Nanobody substitutions at the surface of a four helix bundle protein

The starting design was a 123-residue nanobody: QVQLVETGGGLVQAGGSLRLSCVASGGTLSIYNVGWFRQAPGKERDFVAGIVAIGGKPYYQDSVKGRFTISRDNAKNTVYLQMNSLKPEDTAVYYCKALNPGYYDGVEPSEVWGRGTLVTVSS

Its target was a four helix bundle protein from Candidatus Marinimicrobia: MSNKITAVTDLDIYQMAEKFSDRVWNLVLQFSTFERDTLGKNLVRAADSISLNIAEGFGRFSYRDSLRFSIIARGSFEETKAALRKCFRRGLISREDLKLFAEEIDSFGPKLNAFIGKQRQFVENSHEIHETVTPEYDHTMNKASNFYAEFEIAGTIA

Backbone model:
């Protein structure tokens, strides 16, 4: 069976990023005007940037460029996690909703890192123009994570 | 297995025009991102222009914007680079490259270069 992917919308990691950003959008719609105009705007921008940078990489003309945009997407994912921690601290997200986001975060993060790792292998195996060596792929980043554990010490975090 | 052949290079006076063709065989170019790169003697290959598979959106290096136009003809399995207002600094071997953007889920990467076509722009 052919698993030929001809559009970024066929790509599993892209679909996951889009779904995640849509959940962020729906959360921010529940914010007050002040919250939306400050932290909410930044959270939506960061979450949307994950899939947008994956899409940008899909439209590039070398695997090295594609890798660069995937790494930027990972930066946006980290920014989104940081903003969600702020949301919890400021009472903008219920514990129940946070658990749902944590499940998505724990599923997405390792897959994004595996995706980047595979792209890095393609770049290294292409025998194209030599460039500064990038950091070695970290296999431990593909392991299951537990983002929610950060919040189990409720009432002790300022 | 896609194979690429560039044609249309040659000698031209500054201010002149050339049209390069990248013709594919053994596969369909419509599913590939296709880029033109150029290499002057003693230099590395530099991106010139590209056209993505989905939507056909073109991209250009700043130095060629407004002078070069990339286009795709799927019926002829060909990508073109129309080069107008040519300058001596455009002198290079021009290479066509096809890259499969959908290599992610168990699909082997597919990056194919043509053999190149020489463009010489005389002053």
């Amino acid at each position: 069976m052919s698993n030929k992917i001809t559009a970024v919308t066929d790509l599993d990691i892209y679909q996951m990023a889009e779904k995640f950003s849509d959940r962020v959008w729906n959360l921010v719609l529940q914010f007050s005007t002040f919250e939306r105009d400050t932290l909410g705007k930044n959270l939506v921008r960061a979450a949307d940037s994950i899939s947008l940078n994956i899409a940008e990489g899909f439209g590039r003309f070398s695997y090295r460029d594609s890798l660069r945009f995937s790494i930027i997407a990972r930066g946006s994912f980290e920014e989104t996690k940081a903003a969600l921690r702020k949301c919890f601290r400021r009472g903008l997200i219920s514990r129940e909703d946070l658990k749902l986001f944590a499940e998505e975060i724990d599923s997405f993060g390792p897959k994004l890192n595996a995706f980047i790792g595979k792209q890095r292998q393609f770049v290294e195996n292409s025998h194209e123009i030599h460039e500064t060596v990038t950091p070695e792929y970290d296999h431990t980043m593909n392991k299951a994570s537990n983002f929610y554990a950060e919040f189990e010490i409720a009432g002790t975090i300022a | 297995q896609v194979q690429l052949v560039e044609t249309g290079g040659g000698l031209v006076q500054a201010g002149g025009s050339l049209r390069l063709s990248c013709v594919a065989s053994g596969g369909t170019l419509s599913i590939y991102n296709v880029g033109w790169f150029r290499q002057a003697p003693g230099k590395e290959r530099d991106f010139v222009a590209g056209i993505v598979a989905i939507g056909g959106k073109p991209y250009y290096q700043d130095s060629v914007k407004g002078r070069f136009t990339i286009s795709r003809d799927n019926a002829k399995n060909t990508v073109y680079l129309q080069m107008n207002s040519l300058k001596p600094e455009d002198t290079a071997v021009y290479y066509c490259k096809a890259l499969n953007p959908g290599y992610y889920d168990g699909v082997e990467p597919s990056e194919v270069w043509g053999r190149g076509t020489l463009v010489t722009v005389s002053s």

With each chain numbered sequentially, binder residues N33, F47, V52 and Y59 surrounded F61 in a target loop, while binder N33 and K97 hydrogen-bonded to the nearby target backbone. The binder's CDR3 loop lay across target F58, Y63, F115 and F122, and its I54 reached target T6 and A7. All structures were modeled, and every statement about binding is a prediction drawn from those models rather than a measurement. Substitutions were made in the binder's parent sequence, meaning the best design up to that point.

1. The first design combined G50V, I54W and E111D. G50 had grazed target F61, I54 had rested on target T6 and A7, and E111 had met target Y63 near the like-charged E128. The calculation strongly disfavored the combination. No reliable pose emerged, possibly because the larger side chains crowded the interface.

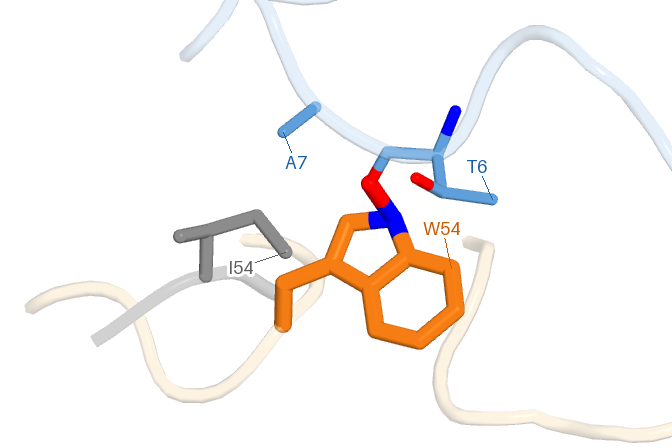
I54W beside target T6 and A7, with the old side chain gray, the new one orange and target residues blue. The close-ups each come from a single predicted structure, whose polar contacts are dashed; the text goes by what most predictions agree on, which may be fewer bonds.

2. Y103L replaced a tyrosine that touched target Y63 and F122 and hydrogen-bonded to Q119, while D105L replaced an aspartate lying against target I5. The prediction was essentially unchanged, and the parent sequence was retained. L103 met target F115 and L105 had no lasting partner, suggesting that neither original side chain was indispensable.

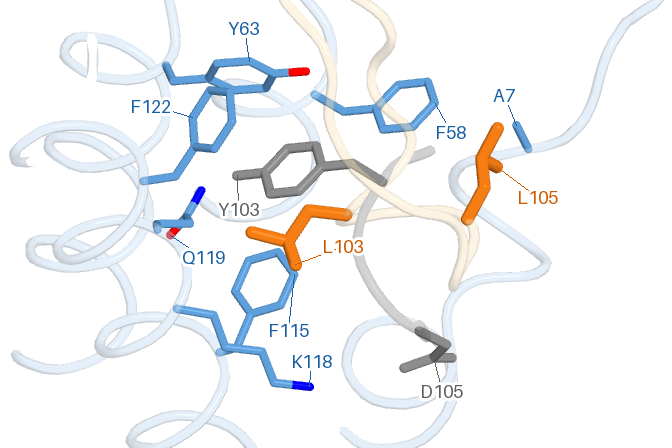
Y103L and D105L with target Y63, F115, Q119 and F122.

3. K57R altered a residue without stable target contact, and G102L a glycine that brushed target I5 and F58. This design was predicted to bind more tightly and became the parent sequence. R57 remained unengaged, but L102 settled against target I5, T6, A7, L11 and F58. Covering this largely nonpolar patch probably outweighed the loss of contact between binder Y103 and target F122.

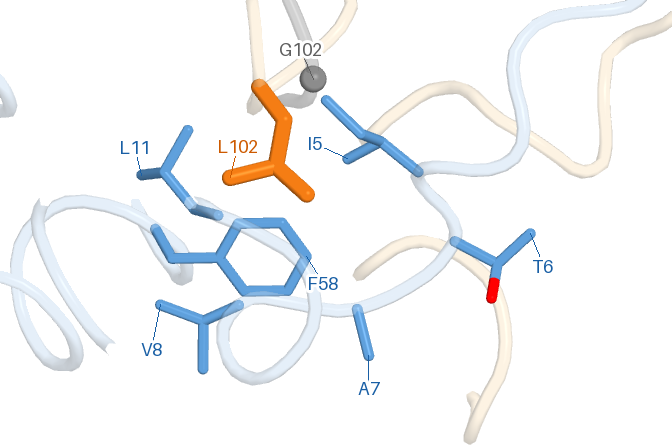
G102L among target I5, T6, A7, L11 and F58.

4. G50P, at the edge of target F61, was paired with E111K, whose glutamate now touched target Y63 and F122 and hydrogen-bonded to S126. The pair scored far below the parent sequence. The binder could not be placed reliably; proline may have distorted its strand, or lysine may have broken the hydrogen bond.

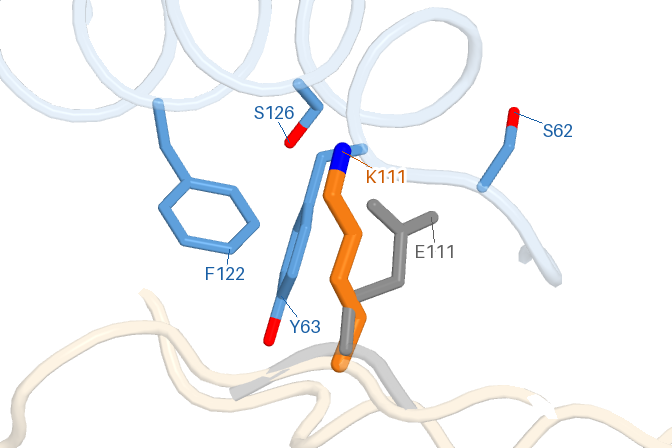
E111K overlaid on the parent pose, with target Y63, F122 and S126.

5. G50P, I54Y and L99F changed residues that respectively skirted target F61, touched target T6 and lay along target F61, S62 and Y63. The design came out far behind in the prediction. With no dependable pose, the effects of proline and added aromatic bulk could not be separated.

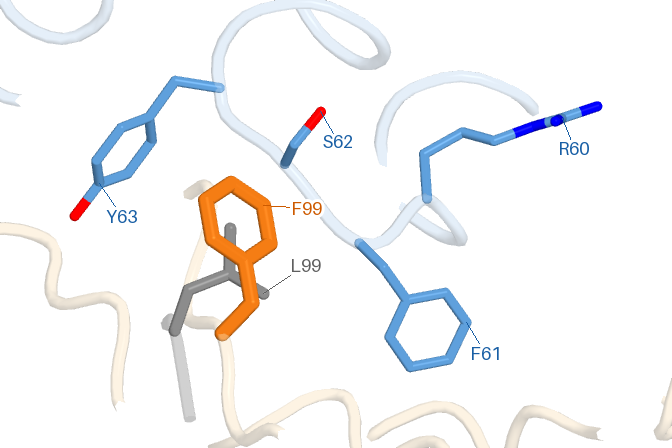
L99F beside target F61, S62 and Y63.

6. P58L, N100L and Y104S came together. P58 had no persistent contact, the N100 backbone hydrogen-bonded to target Y63, and Y104 rested on target I5. The calculation favored this design, and all three substitutions were carried forward. L58 stayed unengaged, L100 kept the backbone bond, and S104 only skimmed target L11 and K118, while binder L102 lost target A7 and L11. These contacts did not explain the gain.

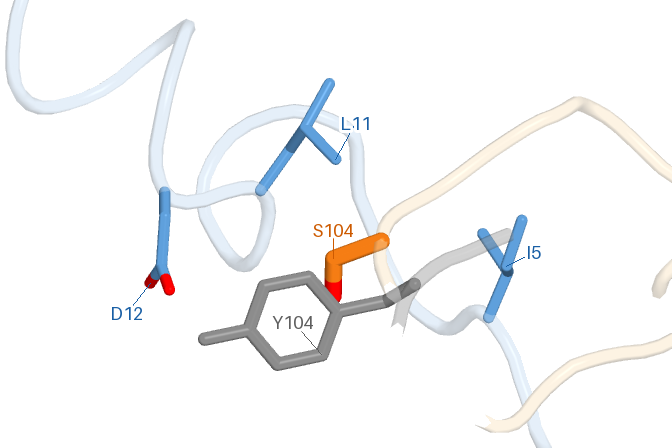
Y104S near target I5, L11 and D12.

7. G35S and D105S placed serines where the binder had only lightly touched target F61 and K118, respectively. Predicted binding was much weaker, and no convincing pose was found. Position 35 may have lacked room for even a small side chain, although it was not changed alone.

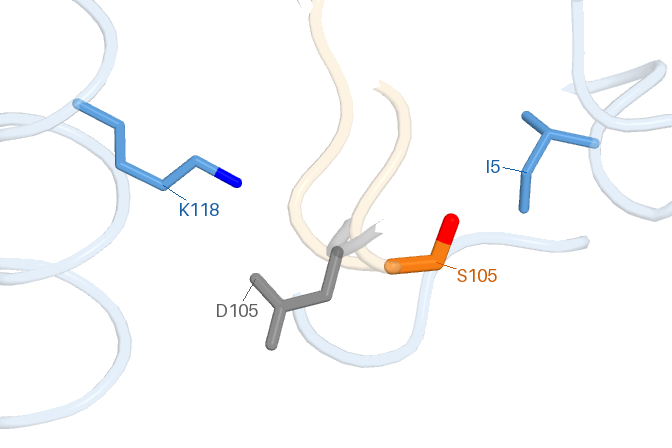
D105S with target I5 and K118.

8. L99I reshaped the side chain lying along target F61, S62 and Y63, and S110L changed a residue whose backbone hydrogen-bonded to target Y63. The design scored below the parent sequence. Both new residues kept the same partners, so the contacts left the decline unexplained.

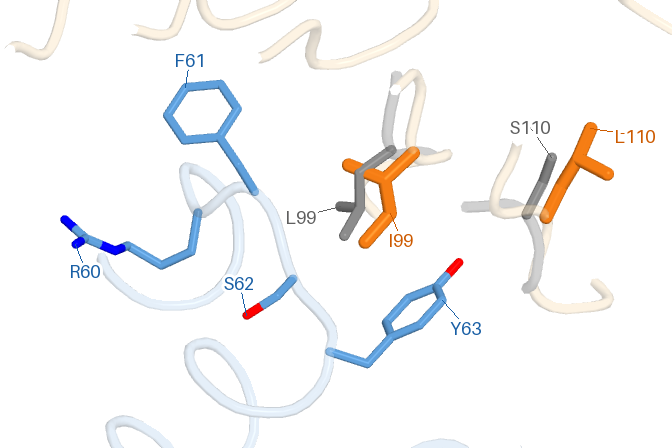
L99I and S110L beside target F61, S62 and Y63.

9. N33Y was combined with S104I. N33 had touched target F61 and hydrogen-bonded to the backbone of target F58 and R60, whereas S104 had grazed target L11 and K118. This design was heavily disfavored by the calculation and lacked a reliable pose. Tyrosine probably could not reproduce the short polar reach of asparagine.

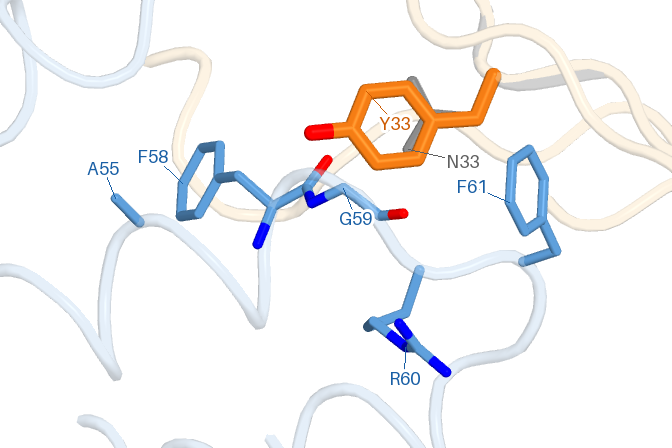
N33Y overlaid on the parent pose, with target F58, R60 and F61.

10. K97L, V107I and P109I replaced a lysine hydrogen-bonded to the target F61 backbone, a valine brushing target N3 and K118, and a proline against target Y63 and F122. In the prediction, the design fell far behind. Its placement was uncertain, but leucine's inability to form the lysine's hydrogen bond was one plausible cause.

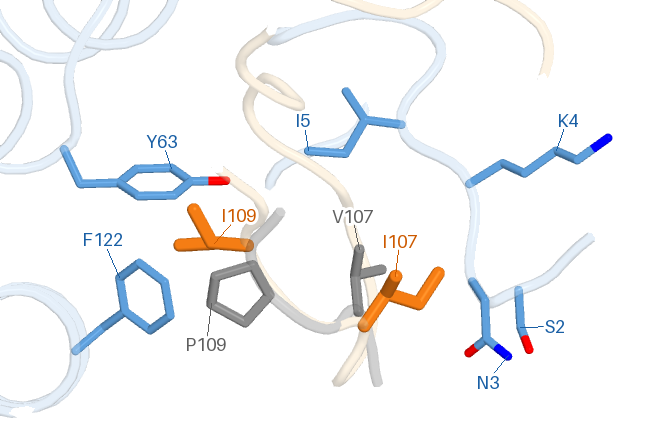
P109I and V107I overlaid on the parent pose, with target N3, Y63 and F122.

11. P101L removed a proline resting on target F58, while D105P introduced one where aspartate had skimmed target K118. The design came out ahead in the prediction and became the parent sequence. In a shifted pose, L101 touched target F58 and Y63, and the P105 backbone hydrogen-bonded to target K118. Binder I54 exchanged target T6 for V8 and L11, binder L102 gained target K118, and binder S110 lost its bond to target Y63. Relocating the proline may have reshaped CDR3 to fit this surface.

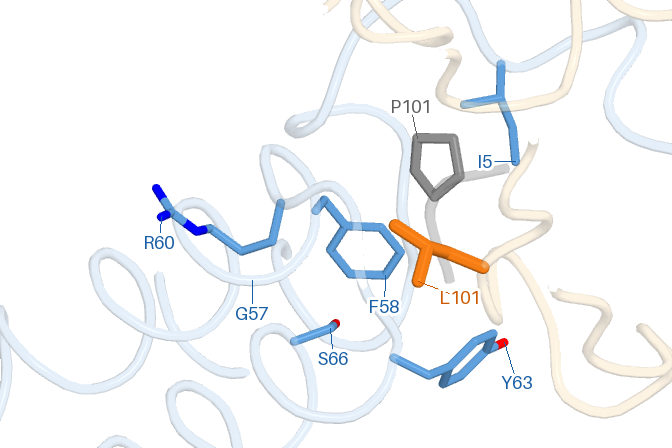
P101L with target F58, Y63 and S66.

12. K97L, Y103R and G106R altered residues that respectively bonded to the target F61 backbone, lay against target L11 and F58, and grazed target K118. The result scored far below the parent sequence. L97 touched target F61 without the hydrogen bond, R103 kept only target F58, and R106 found no stable partner. Binder I54 also lost target V8 and L11, and binder E111 its bond to the target Y63 backbone. Lost hydrogen bonds and reduced nonpolar packing probably both contributed.

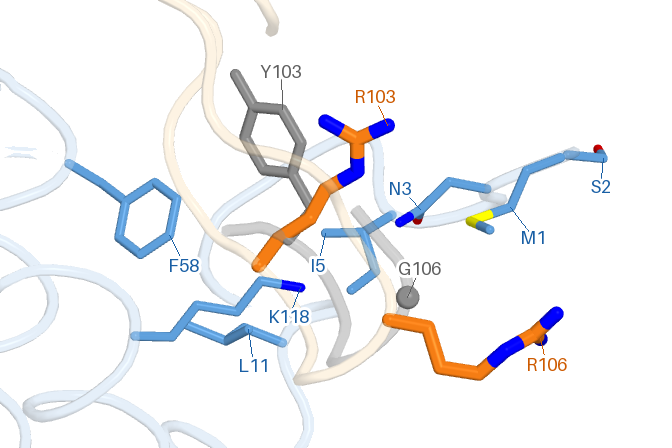
Y103R and G106R near target L11, F58 and K118.

13. N33P, G35R and Y103S changed the asparagine bonded to target F58 and R60, the glycine bordering target F61, and the tyrosine covering target L11 and F58. The design was predicted to bind far more weakly. No trustworthy pose remained, perhaps because proline and arginine disrupted the pocket around target F61.

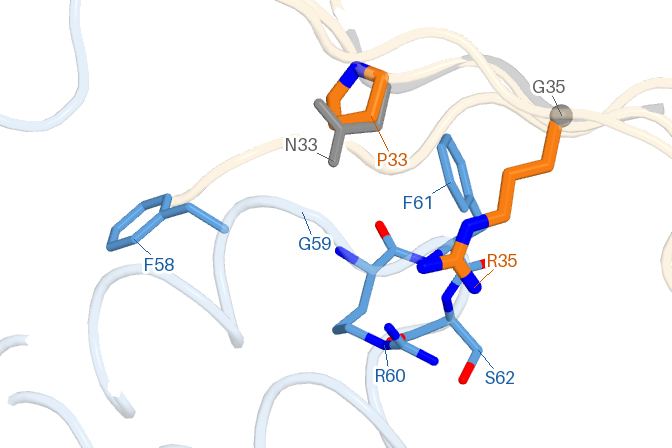
N33P and G35R overlaid on the parent pose, with target F58, R60 and F61.

14. G50M added a side chain beside target F61, and L99Q placed an amide where leucine had met target F61, S62 and Y63. The calculation strongly disfavored the pair and gave no secure placement. Crowding or increased polarity beside the aromatic ring could have been responsible.

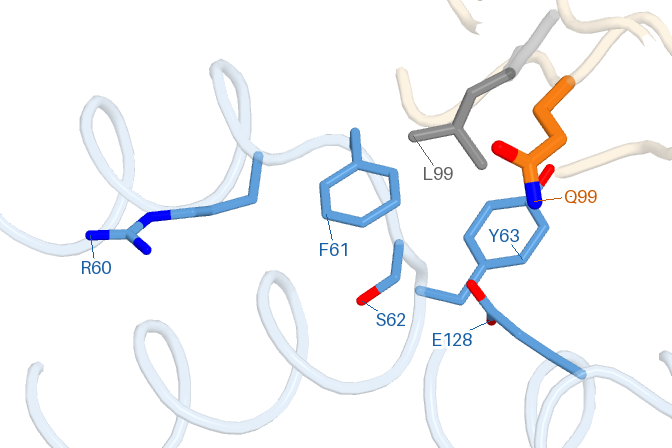
L99Q with target F61, S62 and Y63.

15. I51L, L99F and Y103V were made together. I51 had marginal contact with target F61, L99 lined target F61 to Y63, and Y103 covered target L11 and F58. This design scored well below the parent sequence, with no credible pose. All three replacements were hydrophobic, which suggested that shape also mattered.

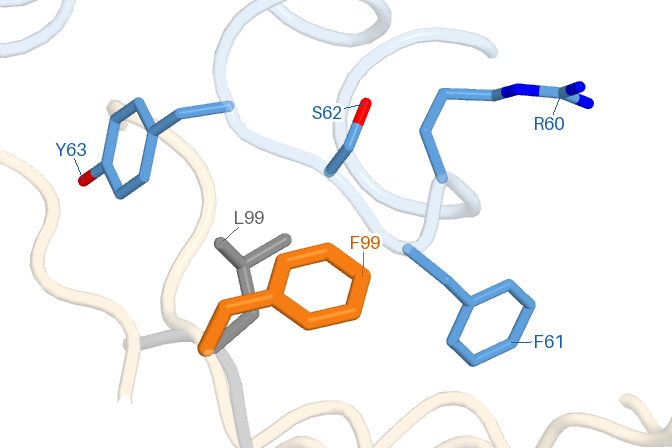
L99F overlaid on the parent pose, with target F61, S62 and Y63.

16. G50F and E111Y put rings in place of the glycine beside target F61 and the glutamate that touched target Y63 and F122 and bonded to the Y63 backbone. Much weaker binding was predicted. The pose was unresolved, as with every earlier replacement of G50, consistent with little space at that position.

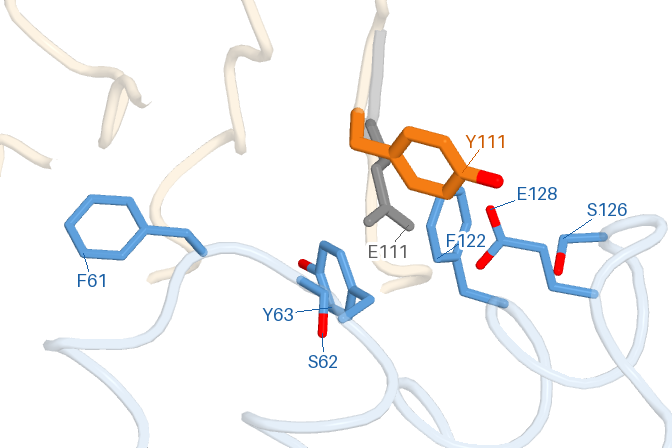
E111Y overlaid on the parent pose, with target Y63, F122 and S126.

17. L102G removed a side chain now lying against target F115, K118 and Q119, and V107D changed a residue whose backbone bonded to target K118. The design came out far behind in the prediction. The binder shifted, leaving G102 just brushing target F122 and D107 target K4. Despite new contacts elsewhere, binder I54 lost target V8 and L11, and binder P105 its bond to target K118. The two nonpolar side chains had probably helped position CDR3.

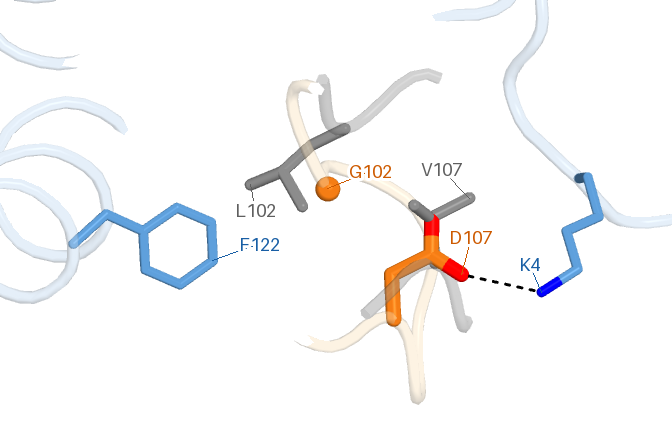
L102G and V107D near target K4 and F122, with the parent binder overlaid on the new pose.

18. I54V shortened a side chain touching target I5, A7, V8 and L11, while L100N restored asparagine where the backbone bonded to target Y63. The calculation disfavored this design by a wide margin. In an altered pose, V54 kept only target A7, and N100 merely grazed target Y63. Binder V52 lost target F61, and binder L102 moved from target F115 and K118 to I5 and T6. Either substitution may have unsettled the packing.

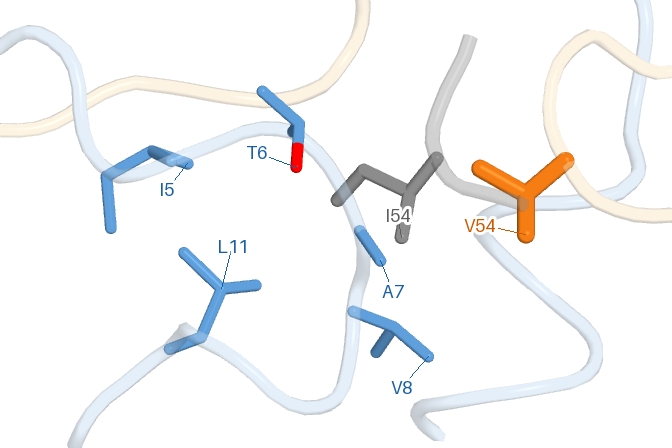
I54V among target I5, A7, V8 and L11.

Design 11 was the best overall, carrying K57R, P58L, N100L, P101L, G102L, Y104S and D105P. It scored far above the starting design, although its interface was predicted with only moderate confidence.

Its sequence was: QVQLVETGGGLVQAGGSLRLSCVASGGTLSIYNVGWFRQAPGKERDFVAGIVAIGGRLYYQDSVKGRFTISRDNAKNTVYLQMNSLKPEDTAVYYCKALLLLYSPGVEPSEVWGRGTLVTVSS

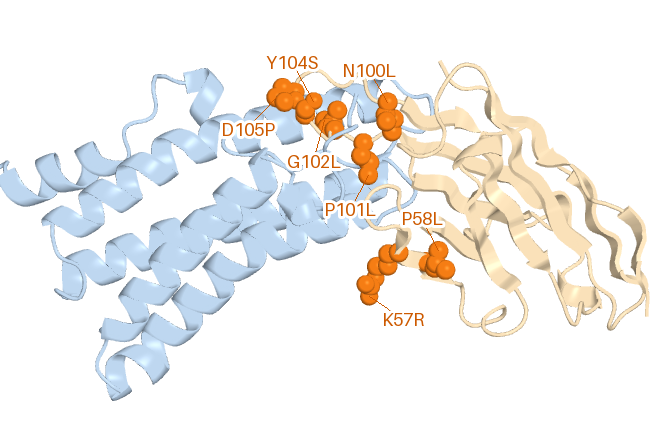
The final complex, with the target pale blue, the binder pale orange and side chains differing from the start as orange spheres.

The predictions favored a binder that enclosed target F61 with nonpolar and aromatic side chains (F47, V52, Y59 and L99) and held the adjoining backbone through polar N33 and K97. They also favored leucines at binder positions 101, against target F58 and Y63, and 102, against target F115, K118 and Q119. Binder I54 covered the target's nonpolar N-terminal patch, binder P109 and E111 met target Y63 and F122, and the CDR3 backbone hydrogen-bonded to target Y63 and K118.

The calculation disfavored every design that replaced binder G35 or G50, exchanged N33 or K97, or altered I54, L99 or E111. Because substitutions always came in groups, these individual preferences remained inferences. Together they pointed toward adding nonpolar contact through the middle of CDR3 while avoiding extra bulk or lost hydrogen bonds around target F61.